The starting design was a 94-residue minibinder that sat with its second and third helices against the strands of its target, small ribosomal subunit protein uS17, while the loop after the third helix ran on across the same surface.

Target sequence: MAFKREIQGVVVKIAGEKTASVLVERKVVHPRYRKIVKRFKKYLIHDERNEVKVGDTVVAVECRPLSKRKSFRLKSVLATGVE

Starting binder sequence: SEEENRKIAARMDKILRALKRRLEKLEAGIITDQILTNIMRRIAAFKALFKKYKGPESIRESLRNRFIDLINRIADYEFEEVPDREDEEDEDDD

All structures and effects described here came from computation, and none was measured by experiment.

From the binder's second helix, L36, M40 and I43 covered a hydrophobic patch formed by target V10, L23 and F40. Binder F46, F50, R64, F67 and I68 gathered around target V82, near the end of the target chain, and binder I71 and A75 lay over target V12. Each step mutated the best design so far, called the template.

Step 1 was A75M, at the end of the third helix, where the alanine rested on target V12 and made a backbone hydrogen bond to target K42. The variant was a far poorer predicted binder. It could not be placed on the target with confidence, perhaps because a long side chain did not fit where the backbone came so close.

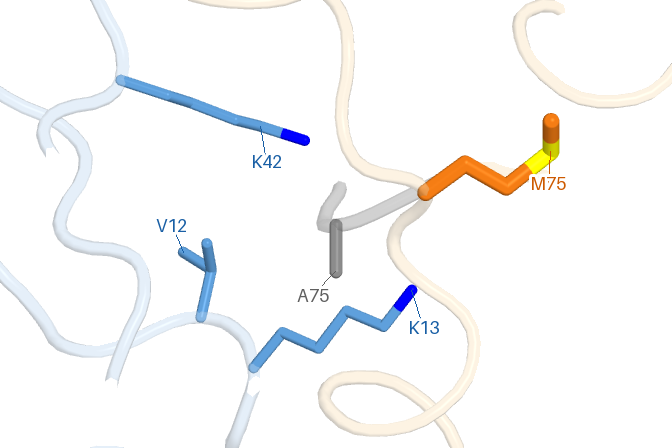
A75M beside target V12, K13 and K42, with the old side chain in gray, the new one in orange and target residues in blue. Each close-up shows one of several predicted models, with close polar atoms joined by dashes; the text goes by what most predictions agree on, which may be fewer bonds.

Step 2, R64N, replaced a third-helix arginine that leaned on target V82 and hydrogen-bonded to the backbone of target V82 and E83. This was predicted to be very harmful, and no reliable binding arrangement emerged. Asparagine can donate hydrogen bonds, but it was probably too short to reach the same partners.

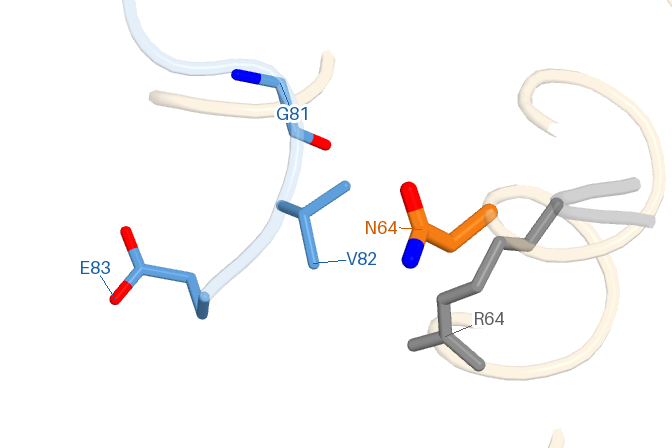
R64N with target G81, V82 and E83.

In step 3, R64H/V82E changed that arginine together with the binder's own V82, a loop residue with no consistent target contact. The pair gave a much poorer predicted binder, with an uncertain placement. Histidine lacks arginine's reach and is mostly uncharged, although the extra acid in the loop may also have mattered.

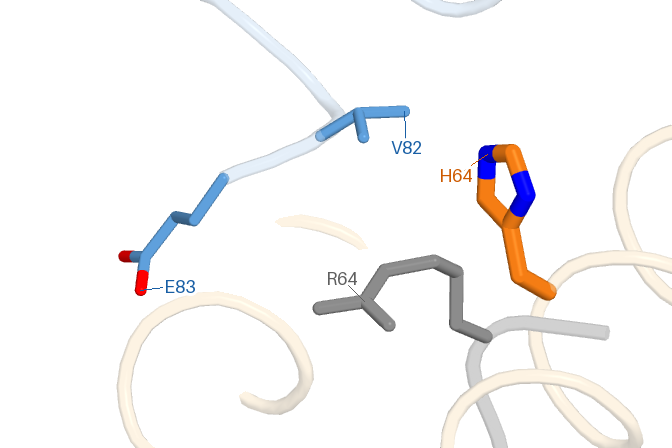
R64H next to target V82 and E83.

Step 4 introduced R60Y in the third helix, at an arginine that had no lasting contact with the target. The mutation was predicted to be strongly harmful. No dependable complex was obtained, and the starting contacts did not explain the loss.

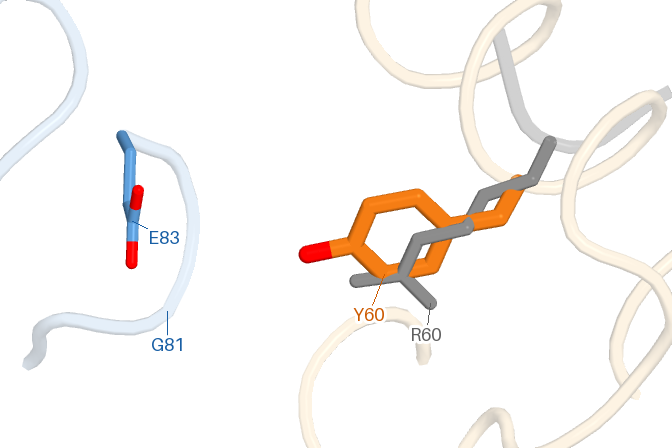
R60Y near target G81 and E83.

Step 5, D84E/D87E, lengthened two loop acids, neither of which touched the target steadily. It was predicted to be harmless but no improvement, and was not kept. The binder shifted: its E87 grazed target R26 and V29, its L36 gained target R39, and its M40 lost target L23. Preserving the charge at two loosely engaged positions may explain the even result.

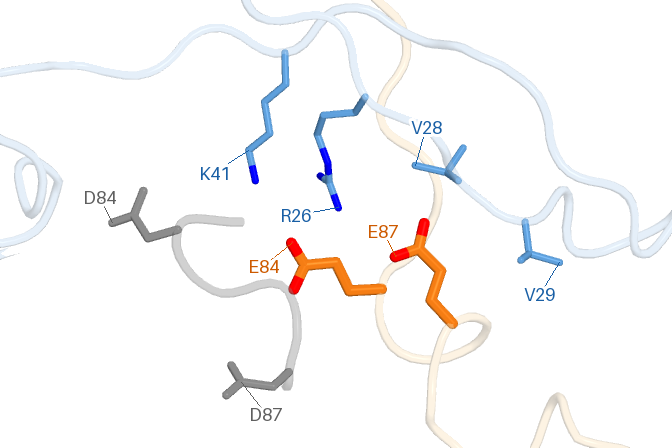
D84E/D87E with target R26, V28, V29 and K41, the old binder overlaid on the new placement.

Step 6 tried R64I at the arginine that held the backbone of target V82 and E83. The result was a far poorer predicted binder with no trustworthy fit. An isoleucine side chain offers a nonpolar surface but no hydrogen bonds, which suggests that hydrophobicity alone was not enough here.

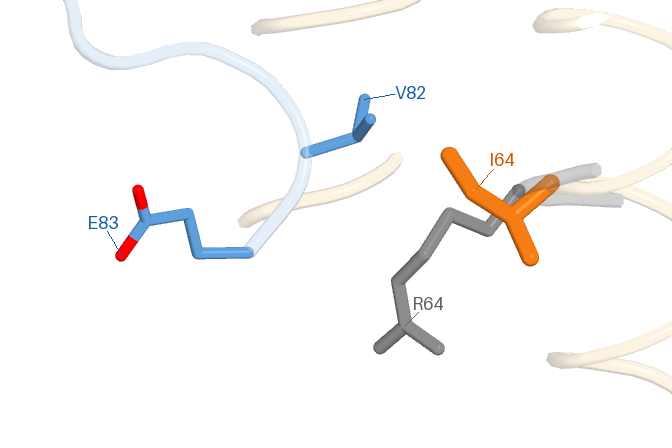
R64I by target V82 and E83, with the variant overlaid on the template's placement.

Step 7 combined K47A/A75L. In the second helix, K47 hydrogen-bonded to target T57 and the backbone of target G55, and lay against target G55, A79 and G81; binder A75 sat on target V12. Together the mutations were predicted to be very harmful, and the binding mode was unresolved. Lost hydrogen bonds, crowding at position 75 or both could have been responsible.

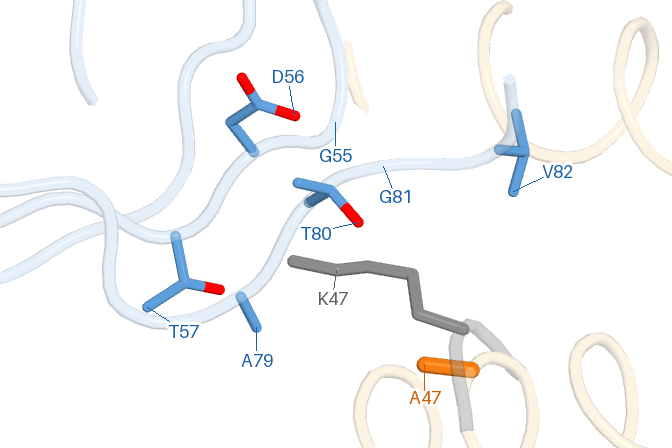
K47A among target G55, T57, A79 and G81, with the variant superimposed on the template.

In step 8, A75F/D84N put an aromatic ring at the alanine over target V12 and neutralized a loop aspartate with no regular partner. This was a much poorer predicted binder that could not be positioned reliably. Crowding would fit all three larger residues tried at position 75, though only methionine was tested alone.

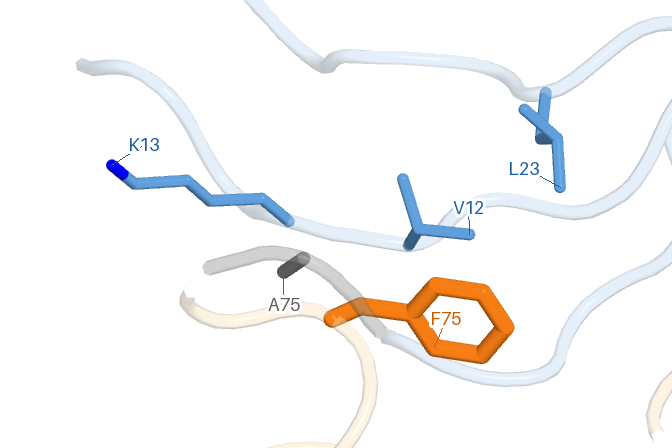
A75F with target V12, K13 and L23.

Step 9, R64A/E86A, trimmed both the arginine at the target's chain end and a loop glutamate that formed a salt bridge with target R26. It was predicted to be harmful, and yielded no convincing complex. Either loss of polar contact could have contributed, and it was unclear why the penalty was milder than for the other R64 variants.

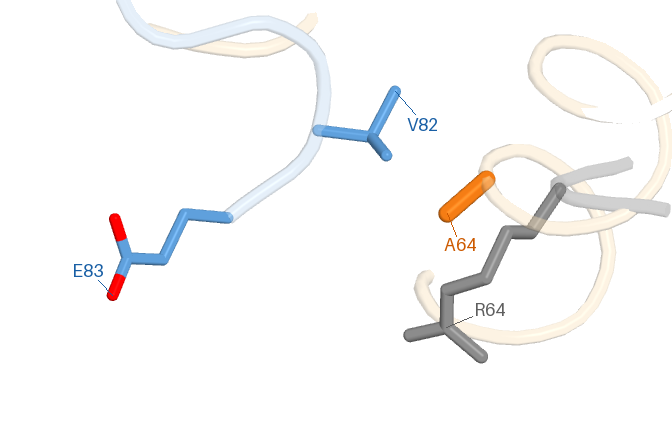
R64A alongside target V82 and E83.

Step 10 made L36K in the second helix, where the leucine lay against target F40. The variant was a far poorer predicted binder, and its position on the target was uncertain. A likely reason was the cost of bringing a charged group into a hydrophobic contact.

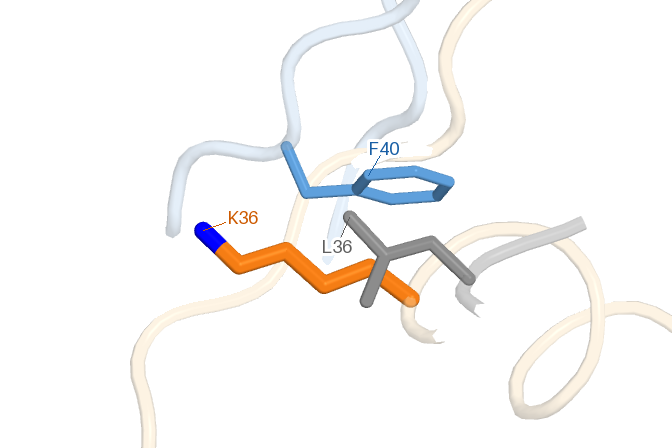
L36K and target F40, with the variant overlaid on the template's placement.

Step 11, D84Q/R85S, removed two opposite charges from loop positions that had no steady hold on the target. The pair was predicted to be harmless, with no gain, so the template stayed unchanged. Neither new residue found a lasting contact, which probably accounted for the lack of effect.

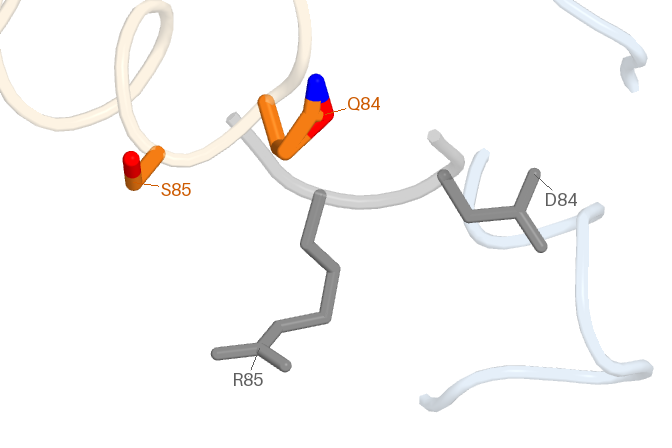
D84Q/R85S with the old binder overlaid on the new placement and no target residue near enough to draw.

Step 12 was M40V, at the second-helix methionine that spanned target V10, L23 and F40. It was predicted to be highly harmful, leaving no well-defined complex. Valine is shorter and branches next to the backbone, so it may have both underfilled the patch and suited the helix less well.

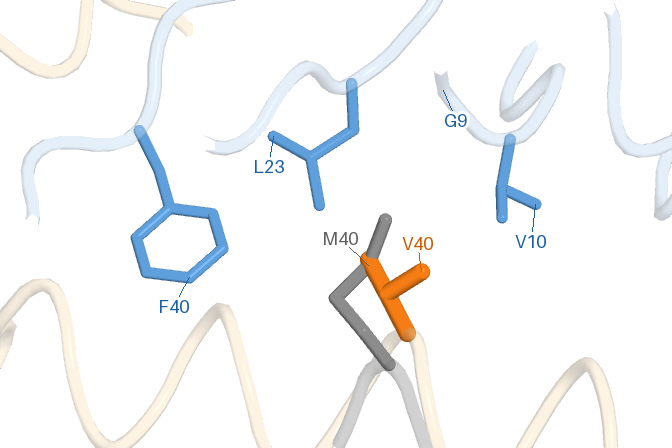
M40V facing target V10, L23 and F40, with the variant superimposed on the template.

In step 13, F79E put an acid in place of a loop phenylalanine that contacted target L23, F40 and K42. The variant was about as good a predicted binder as the template and was not carried forward. The binder shifted, and its E79 only brushed target K42. The ring's packing appeared dispensable, perhaps because a loop can readjust more easily than a helix.

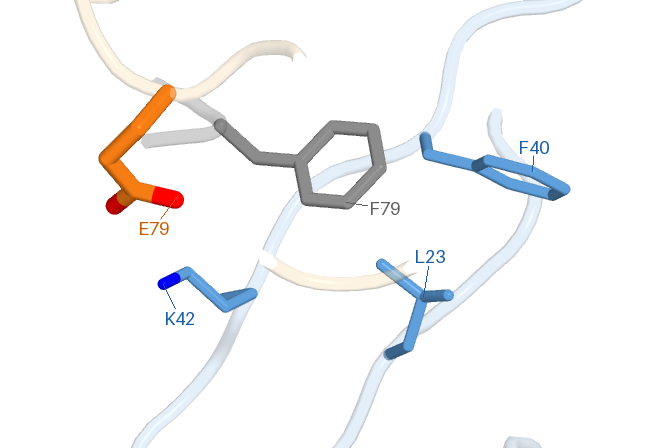
F79E beside target L23, F40 and K42.

Step 14, M40I/R85S, changed the methionine on the hydrophobic patch and a loop arginine without a stable partner. It produced a much poorer predicted binder with no reliable placement. The results of steps 11 and 12 pointed toward the branched residue at position 40, but M40I was never tested separately.

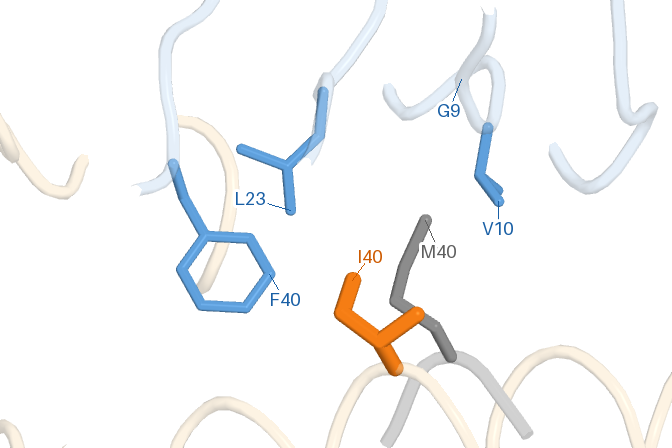
M40I with target G9, V10, L23 and F40.

Step 15 paired T37Y/E86D. The second-helix threonine hydrogen-bonded to target E25, and the loop glutamate bridged to target R26. The combination was predicted to be harmful, and its contacts could not be established. Tyrosine may have been too bulky, or aspartate too short for the salt bridge.

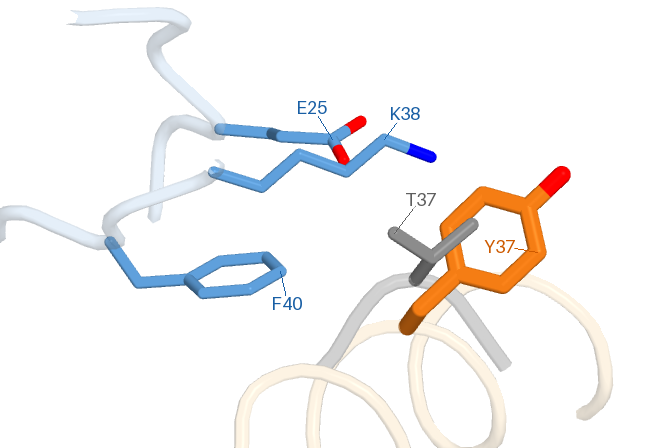
T37Y near target E25, K38 and F40.

Step 16, D33A, replaced a second-helix aspartate that lay against target K38 and hydrogen-bonded to its backbone. The variant was a better predicted binder and became the template. Binder A33 now rested on target F40. Elsewhere, binder D76 gained a salt bridge with target K13 and binder E81 met target R39, while binder T37 lost its bond to target E25. A small, nonpolar, helix-favoring residue probably suited the rim of the hydrophobic patch better than an acid did.

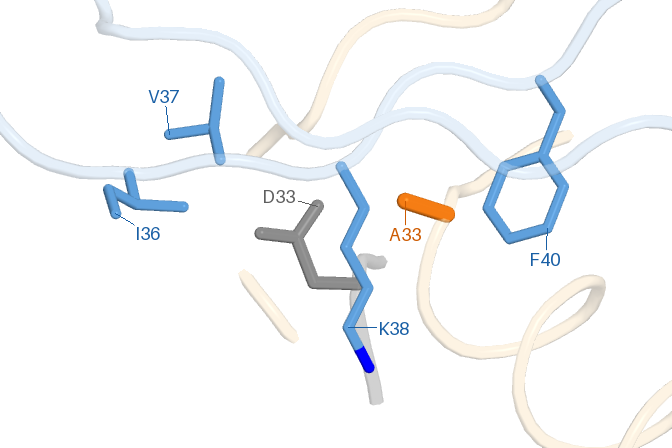
D33A with target I36, V37, K38 and F40.

Step 17 added Y77V/D84Q in the loop. Binder Y77 made a backbone hydrogen bond to target K42, and in this template binder D84 touched target V37. The pair was predicted to be very helpful and was carried forward. Binder V77 kept the backbone bond, while Q84 formed hydrogen bonds to the backbone of target K38, including one from its own backbone. These may have pinned the loop down, but the two mutations were not separated, and D84Q had brought no gain alongside R85S on the earlier template.

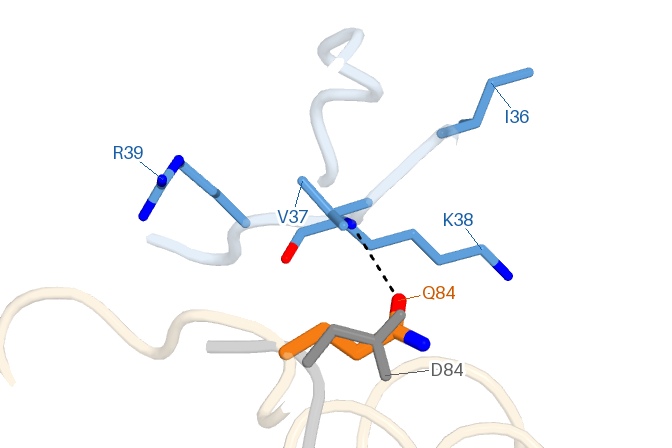
D84Q along target I36, V37, K38 and R39.

Step 18 was I71L, at a third-helix isoleucine in contact with target V12 and V54. This gave a better predicted binder, which took over as the template. The leucine kept both partners, and neighboring binder N72 gained a backbone-to-backbone hydrogen bond with target V12. Moving the side-chain branch outward may have let the helix settle closer to the strand.

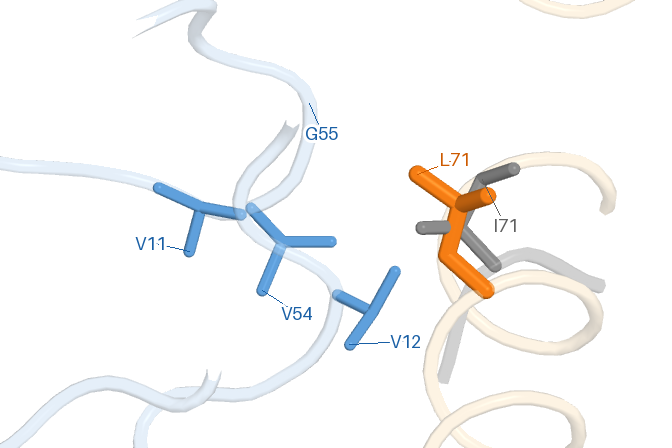
I71L against target V11, V12, V54 and G55.

In step 19, L71M/E78Q replaced that leucine on target V12 and V54, along with a loop glutamate that skimmed target K42. The change was predicted to be harmless but no better, and was not adopted. Binder M71 also reached target V10, Q78 had no consistent contact, and binder E81 lost its contact with target K41. Position 71 seemed to accept another flexible hydrophobic residue, though opposing effects could have canceled.

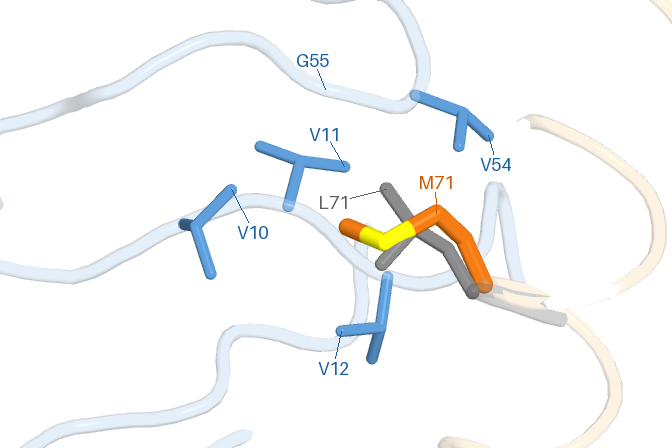
L71M with target V10, V12 and V54.

The best design overall was the one from step 18, carrying D33A/I71L/Y77V/D84Q. It was a far better predicted binder than the start, and its interface was modelled with confidence.

Final binder sequence: SEEENRKIAARMDKILRALKRRLEKLEAGIITAQILTNIMRRIAAFKALFKKYKGPESIRESLRNRFIDLLNRIADVEFEEVPQREDEEDEDDD

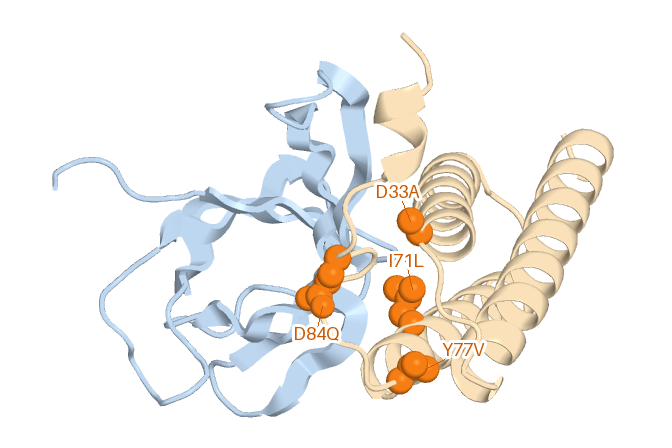
The whole final complex, with the target in pale blue, the binder in pale orange and the side chains that differ from the start as orange spheres.

Taken together, the predictions favored a binder that laid nonpolar helix faces on the target's strands. The patch at target V10, L23 and F40 was best served by a small A33 at its rim, a hydrophobic L36 and a long, unbranched M40, with I43 alongside. Over target V12, the preference was for leucine, or possibly methionine, at binder position 71 and a small alanine at 75. At the target's chain end, binder R64 supplied long-reaching hydrogen bonds, and every variant lacking it fared worse. Binder R60 was also worth keeping, and bonded to the backbone of target E83 in the final model. The hydrophobic binder residues F46, F50, F67 and I68 enclosed target V82 but were never varied, and binder K47, bonded to target G55 and T57, was changed only as part of a pair.

The binder's loop was more tolerant, accepting changes at positions 78, 79, 84, 85 and 87. The predictions favored V77 and Q84 together there, although the Q84 bonds were not among the final model's steady contacts; that model instead held the loop partly through a backbone bond from binder V82 to target F40 and a salt bridge from binder E81 to target R26. The binder changes that the predictions argued against most clearly were added bulk at 75, a lysine at 36, a branch next to the backbone at 40, a tyrosine at 60 and the loss of arginine at 64.